Target, a putative pterin-4-alpha-carbinolamine dehydratase from Alphaproteobacteria: MPDIAAAMLQGWSAQTGPREALSKTFTFASFADAIQWMVQIAAEADRLDHHPEWFNVYDRVEVCLTTHDAGGVTTLDLALARFMDAAFSK

Starting nanobody (VHH), numbered sequentially rather than by an antibody scheme: QVQLVESGGGLVQAGGSLRLSCGASGTDSTIGDMGWYRQASGKQRELVASISPLLTTNYADSVKGRFTISRDNAKNTVYLQMNSLKPEDTAVYYCKAEIYEDKKGIDYWGQGTQVTVSS

This is the structural model for those sequences.
């Protein structure tokens, strides 16, 4: 609960559709930069055994984080959100 | 040429419903966010609702719970189901689509469709 508020301050939006989720769109300087970031996130997602739903076109990556088994947002989603933000800032 | 073709506007009594449709044609490029904006006489254009390629949505506070945006990615079409309409919803409704051309997202707009809600 408190950590969702922190994610929203970092630009994440709460979604209440059929399942609670967090969403954010990241924009990069180039397609190559977007892919490089996604590869970095993929390694962390495998380490956590928790993976995002995402969409990429050119320099844009839209991300949706949710835990299907829990029917909503869990600490794994928040951990991945924080990692995505940290990796984007570098 | 890219064209956004809107339909479904009209005159309706308060409490009634309308469904707007907007199809994008004239492009094989990837379409990003699609949405609906409205402009009432004498006011600035405002976001009503938007929907992403992953079907994530955003609504203006004034329409939450009454309006539902949806899209069909196979048809490049966005819909706005408007229920429990109020006179305050009277406006020209514009479709917008972000279309990726030449490695850039470019916003395209429809011509607008009038929605009039009588009391």
């Amino acid at each position: 609960m408190p950590d969702i508020a922190a994610a929203m301050l970092q630009g994440w939006s709460a979604q209440t559709g059929p399942r609670e989720a967090l969403s954010k769109t990241f924009t990069f300087a180039s397609f190559a930069d977007a892919i490089q970031w996604m590869v970095q996130i993929a390694a962390e997602a495998d380490r956590l055994d928790h993976h995002p739903e995402w969409f990429n076109v050119y320099d844009r990556v839209e991300v949706c984080l949710t835990t299907h088994d829990a029917g909503g947002v869990t600490t794994l989603d928040l951990a991945l959100a924080r990692f995505m933000d940290a990796a984007f800032s570098k | 040429q890219v064209q956004l073709v809107e339909s479904g506007g009209g005159l309706v009594q308060a409490g009634g419903s309308l469904r707007l449709s907007c199809g994008a044609s004239g492009t094989d490029s990837t379409i990003g966010d699609m949405g609906w904006y409205r402009q009432a006489s004498g006011k600035q254009r405002e976001l009503v609702a938007s929907i992403s390629p992953l079907l994530t949505t955003n609504y203006a506070d004034s329409v939450k719970g009454r309006f539902t945006i949806s899209r069909d990615n196979a048809k490049n079409t966005v819909y706005l189901q408007m229920n429990s309409l109020k006179p305050e919803d009277t406006a020209v409704y514009y479709c917008k689509a972000e279309i990726y051309e030449d490695k850039k997202g470019i916003d395209y707009w429809g011509q607008g469709t009038q929605v009039t809600v009588s009391s």

The site lies mostly on the target's strands, where Trp54, Phe55 and Val57 offer nonpolar surface beside charged Arg60 and Glu62. From the nanobody's CDR2, Pro53 and Leu54 rest on target Phe55, Ser52 and Thr56 hydrogen-bond to Glu62, and the Thr57 backbone bonds to Gln15. Binder Asp33 and Glu98 form salt bridges with Arg60. Thr30 in CDR1 and Tyr100 in CDR3 meet target Val57, while Tyr100 and Lys103 lie against its loop residue Tyr58.

All structures and binding outcomes here are computational predictions, and none has been measured. Each candidate is compared with its parent, the best design up to that point.

T30P/Y100Q is inferior to the starting design by the score. Both original side chains lie against target Val57, with Tyr100 also reaching Tyr58, and the candidate has no reliably placed complex. Proline may constrain CDR1 and glutamine gives up an aromatic face, but their effects cannot be separated.

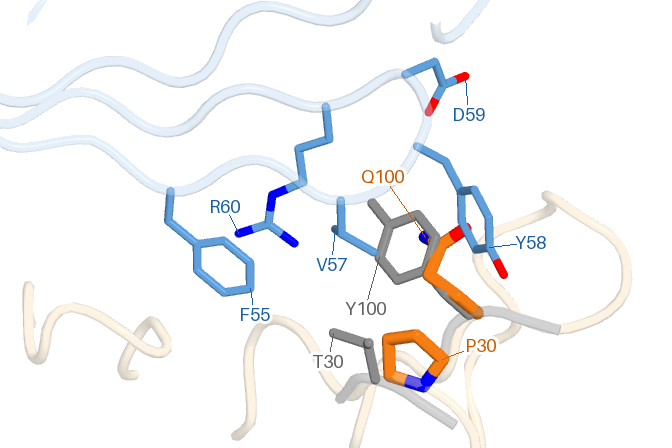
T30P and Y100Q, laid onto the parent's pose near target Val57 and Tyr58, with old side chains gray, new ones orange and target residues blue. Here and below, any dashes link polar atoms that lie close in one sampled model; only those that persist from model to model count as bonds in the text.

Predicted affinity falls with D33L/L54A/Y100F/K103N, and the binding mode becomes uncertain. The mutations remove the charge that pairs with target Arg60, trim the leucine that covers Trp54, Phe55 and Glu62, and alter both side chains touching Tyr58. Any of these could contribute.

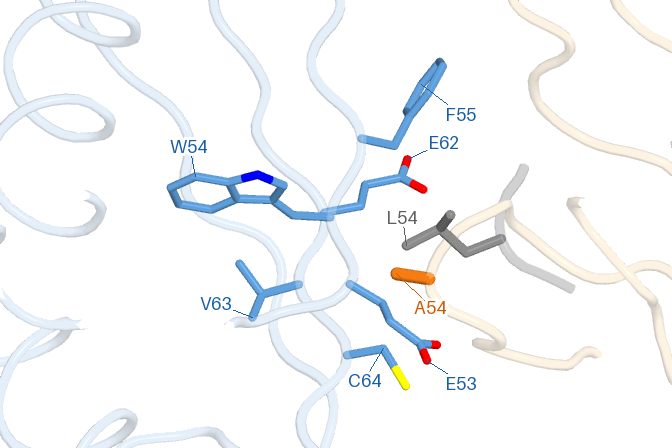
L54A beside target Trp54, Phe55 and Glu62.

L54V alone is predicted to bind more weakly. The parent's leucine reaches target Trp54, Phe55 and Glu62, whereas the valine version has no dependable pose. Valine is still hydrophobic, but it is shorter and branches next to the backbone, so reach or shape probably matters here.

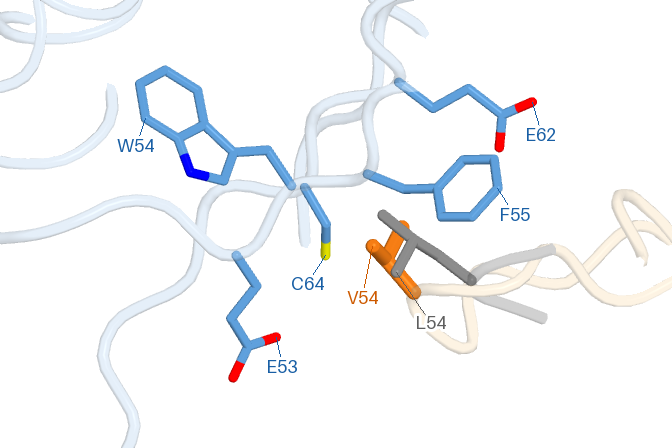
L54V with target Trp54, Phe55 and Glu62.

L54R also lowers predicted affinity and leaves the nanobody's placement unresolved. Arginine could in principle pair with target Glu62, but it puts a long, charged side chain where leucine meets Trp54 and Phe55. That spot appears to suit compact nonpolar packing better.

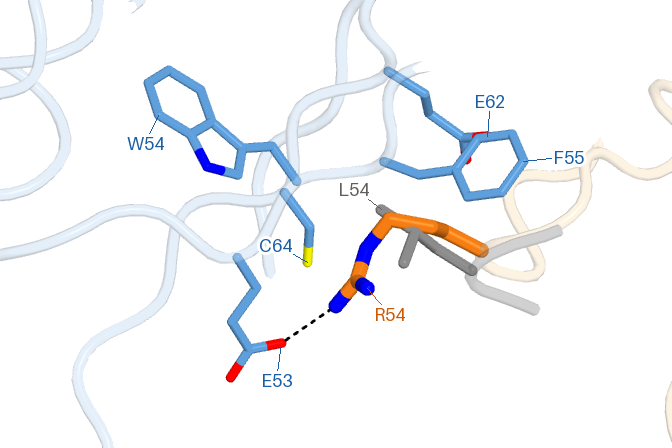
L54R next to target Trp54, Phe55 and Glu62.

With G32W, predicted affinity rises. Binder Gly32 only grazes target Arg60, while tryptophan spreads across Phe55, Val57, Arg60 and Glu62. Its broad ring plausibly fills unused space, covering both the hydrophobic residues and the carbon stems of the charged ones. Elsewhere, the binder's Leu54 backbone gains a hydrogen bond to Glu62 and Tyr100 gains one to Asp59, while Asp33 loses its salt bridge with Arg60. G32W becomes the parent.

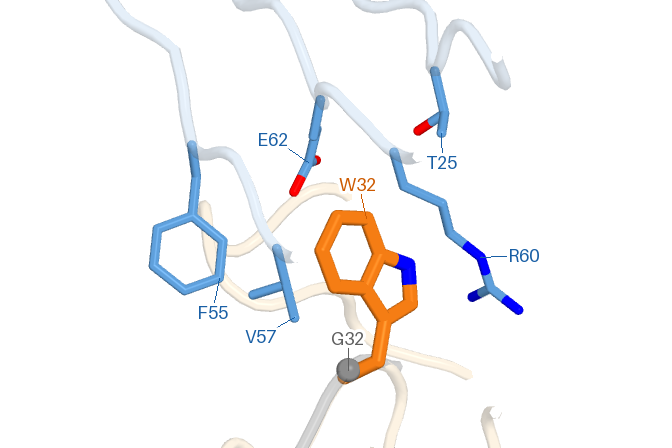
G32W among target Phe55, Val57, Arg60 and Glu62.

Y100R/K103G is far inferior by the score, with no trustworthy docking arrangement. In the parent, Tyr100 touches target Val57, Tyr58 and Arg60 and hydrogen-bonds to Asp59 and Arg60, while Lys103 leans on Tyr58. Arginine may be repelled by Arg60, and glycine has no side chain to offer Tyr58.

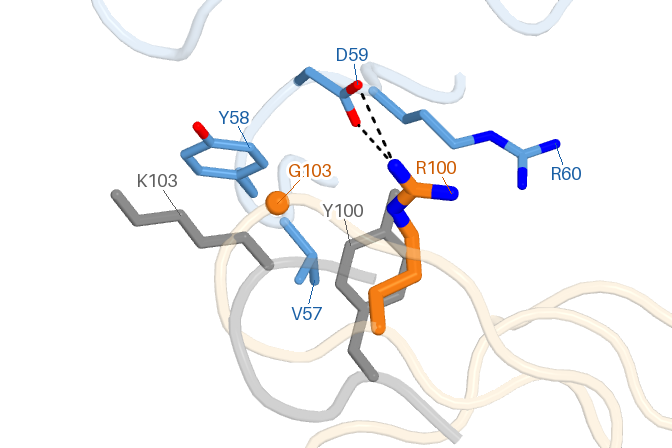
Y100R and K103G near target Val57, Tyr58, Asp59 and Arg60.

The candidate W32V/L54Y is predicted to bind much more weakly and cannot be positioned with confidence. Valine is probably too small to span target Phe55, Val57, Arg60 and Glu62 as tryptophan does. Tyrosine, meanwhile, may crowd the space leucine occupies beside target Trp54. Either could explain the result.

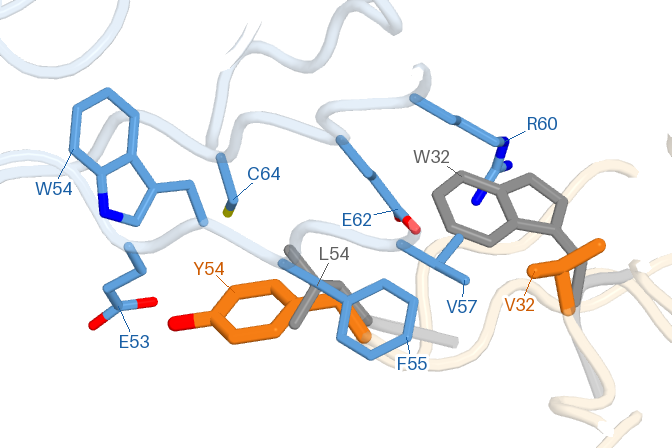
W32V and L54Y facing target Trp54, Phe55, Val57, Arg60 and Glu62.

S29G/T56V/Y100F/D102G leaves predicted affinity about level. Binder Val56 still sits against target Gln15 and Ser23 but lacks threonine's hydrogen bond to Glu62. Phe100 keeps Val57 and Arg60 while giving up Tyr58 and the bonds to Asp59 and Arg60, and the binder's Thr57 backbone lets go of Gln15. Positions 29 and 102 make no lasting contact before or after. The lost hydrogen bonds seem to be worth little on balance, perhaps because water can replace them. G32W remains the parent.

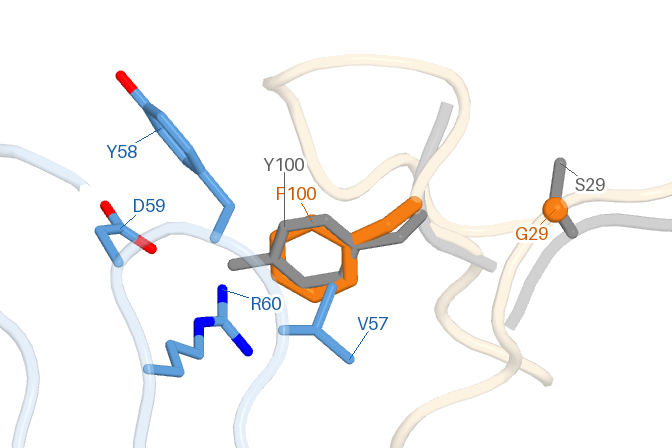
S29G and Y100F, with target Val57, Tyr58, Asp59 and Arg60.

Predicted affinity drops steeply for P53F/L54F, which has no well-defined pose. The parent's Pro53 and Leu54 both nestle against target Phe55, and the Leu54 backbone bonds to Glu62. Adjacent phenyl rings may be too bulky here, and removing proline could also change the shape of CDR2.

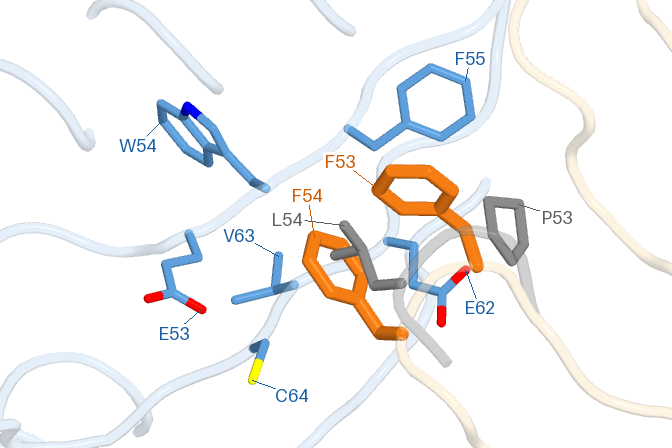
P53F and L54F by target Trp54, Phe55 and Glu62.

T56M/Y100Q is predicted to bind much more tightly. Methionine gives up threonine's hydrogen bond to target Glu62, keeps Gln15 and Ser23, and extends to Cys64, a contact suited to its flexible, nonpolar side chain. Gln100 retains only Val57 from tyrosine's contacts, and binder Trp32 no longer touches Glu62. The added reach at 56 is a plausible source of the gain, though neither mutation is tested alone. Y100Q also appeared in the unfavorable T30P/Y100Q, so that loss may reflect the proline or the different background. G32W/T56M/Y100Q becomes the parent.

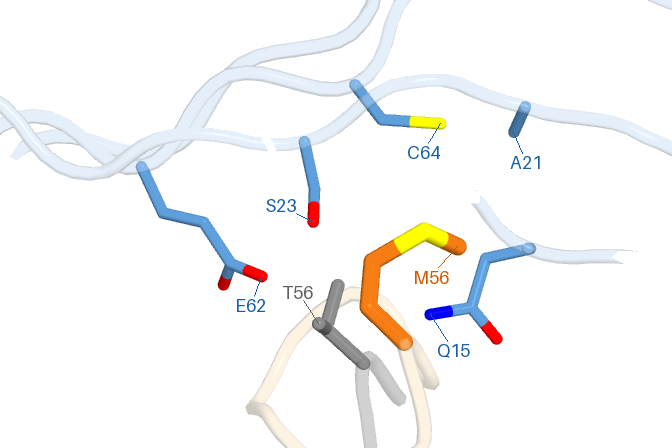
T56M alongside target Gln15, Ser23, Glu62 and Cys64.

By the score, W32I/P53N/T57S/N58K is far inferior. Binder Ile32 touches only target Arg60, losing Phe55 and Val57, and Thr30 also comes away from Val57. Asn53 still meets Phe55. Ser57 keeps the backbone bond to Gln15 but not threonine's additional hydrogen bond there, and binder position 58 has no steady partner either way. Reduced hydrophobic coverage by CDR1 is a likely contributor.

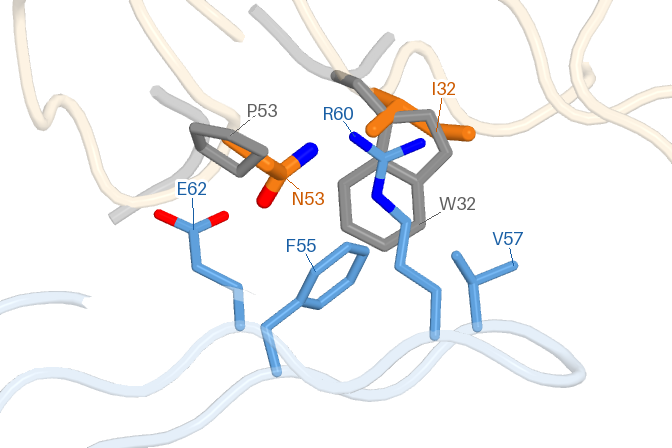
W32I and P53N near target Phe55, Val57 and Arg60.

W32Y/S52D/L54Y/Q100R brings a large fall in predicted affinity, and no convincing complex emerges. Aspartate puts a negative charge where binder Ser52 hydrogen-bonds to target Glu62, and Arg100 introduces a positive one near Arg60. The tyrosines also reshape the packing on Phe55 from both CDR1 and CDR2, so no single cause stands out.

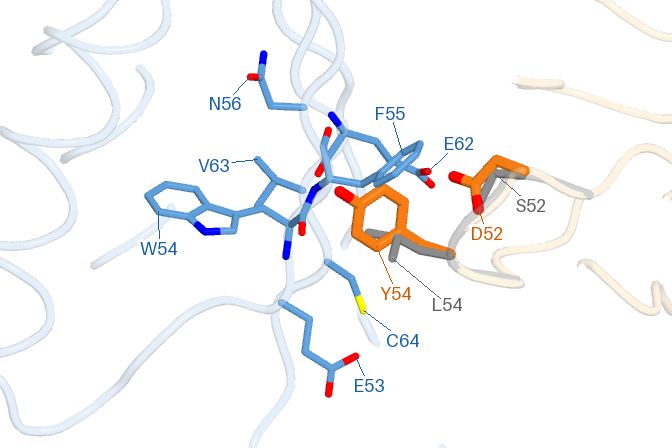
S52D and L54Y, laid onto the parent's pose by target Trp54, Phe55 and Glu62.

For L54F/K103W, predicted binding is much weaker, and the nanobody shifts position. Binder Phe54 lies against target Ala43 instead of Trp54, Phe55 and Glu62. Trp103 leaves Tyr58 for Ala6, Ala7, Gln10, Ala81, Arg82 and Asp85, and forms a backbone-to-backbone hydrogen bond with Ala86. Binder Thr30 loses Phe55 and Val57, and Ser52 loses Glu62. The new contacts apparently do not make up for those left behind.

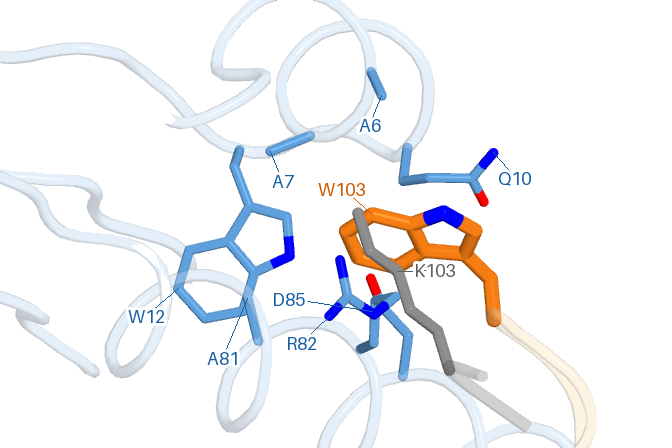
K103W near target Ala6, Ala7, Gln10, Ala81, Arg82 and Asp85, with the old binder laid onto the new pose.

W32L/M56Q sharply reduces predicted affinity. Like isoleucine before it, leucine at 32 keeps only target Arg60, and binder Thr30 again loses Val57. Gln56 reaches the same Gln15, Ser23 and Cys64 as methionine, although its polar amide may suit them less well. The contact changes point toward the missing tryptophan without excluding a cost at 56.

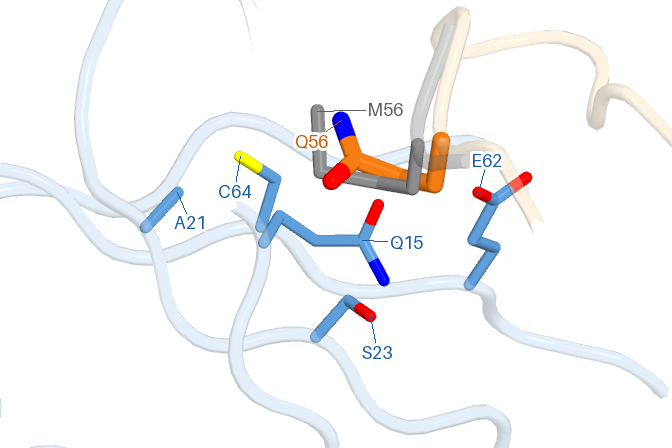
M56Q beside target Gln15, Ser23 and Cys64.

S29G/T30N/D102H/G105A is superior by the score. Binder Asn30 touches target Phe55 and Val57 just as threonine does, and position 29 still has no stable contact. His102 and Ala105 now brush Tyr58 and Arg60, respectively. These small differences do not clearly explain the gain, which might involve loop conformation. All four mutations join the parent.

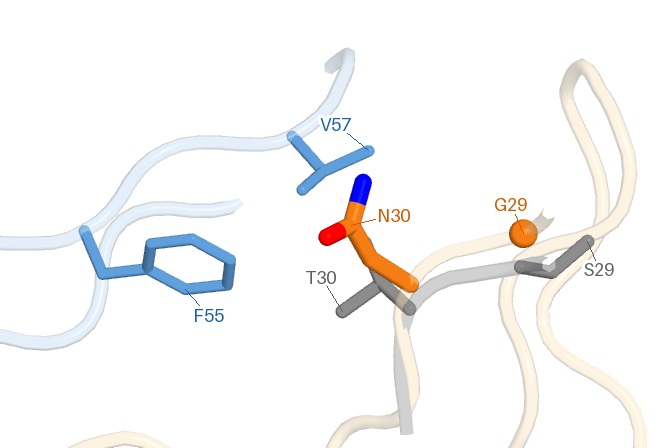
S29G and T30N, with target Phe55 and Val57.

L54I on its own is predicted to bind far more weakly. In this parent, leucine contacts target Trp54, Phe55, Glu62 and Val63, and its backbone bonds to Glu62. Isoleucine keeps Phe55 and Glu62 and picks up Cys64, but loses Trp54, Val63 and the hydrogen bond. The two side chains are isomers, so shape is the likely issue: branching next to the backbone, as in valine, seems to fit poorly.

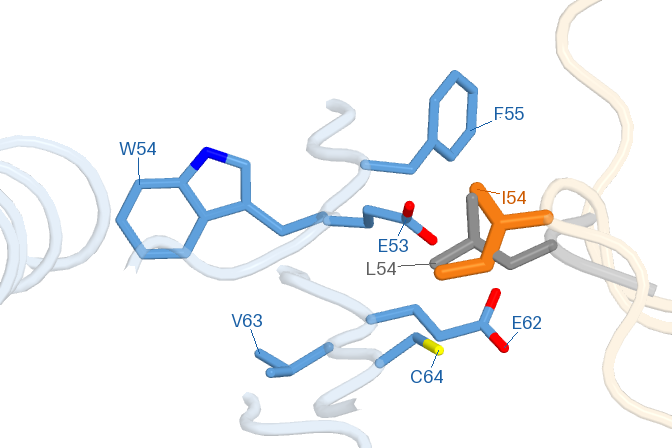
L54I among target Trp54, Phe55, Glu62, Val63 and Cys64.

L54F/T57E/K103R/A105P is far inferior by the score and yields no credible pose. It again replaces leucine with a ring, and it adds a charge at binder position 57, whose backbone bonds to target Gln15. Arginine alters the side chain resting on Tyr58, and proline may constrain CDR3 near Arg60. The loss matches other replacements of Leu54 but cannot be assigned to that mutation alone.

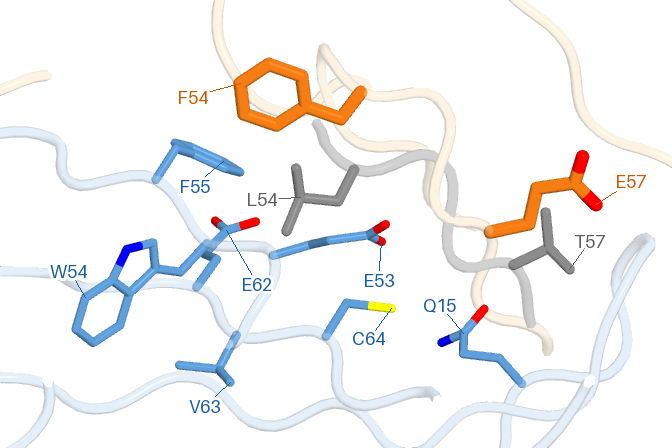
L54F and T57E near target Gln15, Trp54, Phe55 and Glu62.

Predicted affinity falls heavily with L54R/K103F, and the binding geometry is undetermined. Arginine displaces the leucine fitted against target Trp54, Phe55, Glu62 and Val63, while phenylalanine replaces the lysine on Tyr58. L54R was already unfavorable alone in the starting design, so it probably contributes, and the effect of K103F remains unknown.

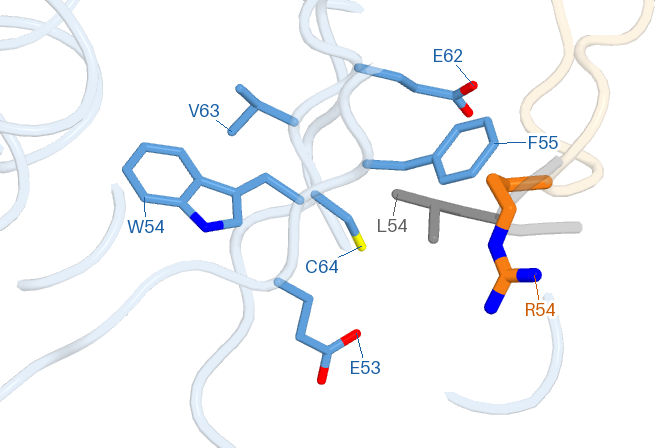
L54R against target Trp54, Phe55, Glu62 and Val63.

The best design overall carries S29G/T30N/G32W/T56M/Y100Q/D102H/G105A. It is predicted to bind much more tightly than the starting nanobody, with a confidently modelled interface.

Final sequence: QVQLVESGGGLVQAGGSLRLSCGASGTDGNIWDMGWYRQASGKQRELVASISPLLMTNYADSVKGRFTISRDNAKNTVYLQMNSLKPEDTAVYYCKAEIQEHKKAIDYWGQGTQVTVSS

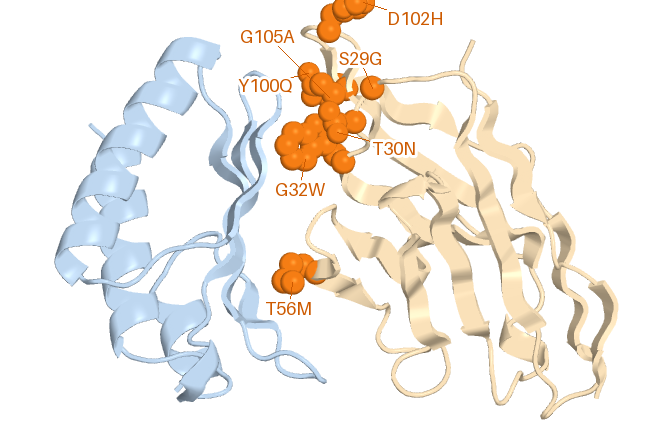
The whole final complex, with the target pale blue, the binder pale orange and side chains that differ from the start shown as orange spheres.

For this target, the predictions favor a binder that closely covers the surface around Phe55 and Val57. Binder position 32 does best with tryptophan, whose ring spans both residues and Arg60. Position 54 favors leucine, fitted against target Trp54, Phe55, Glu62 and Val63 with its backbone bonded to Glu62. At 56, a long nonpolar methionine reaching Cys64 is favored, with the caveat that its gain came together with Gln100.

Around this core, the favored design keeps binder Asn30 and Pro53 on target Phe55, Ser52 bonded to Glu62, the Thr57 backbone bonded to Gln15, Glu98 paired with Arg60, and Lys103 on Tyr58. Position 100 touches Val57 and does not appear to need an aromatic ring or tyrosine's hydrogen bonds.

The predictions argue most clearly against valine, isoleucine or arginine at binder position 54. On evidence from combined mutations, they also disfavor aromatic rings there, smaller side chains at 32, and like charges placed near the target's Arg60 or Glu62.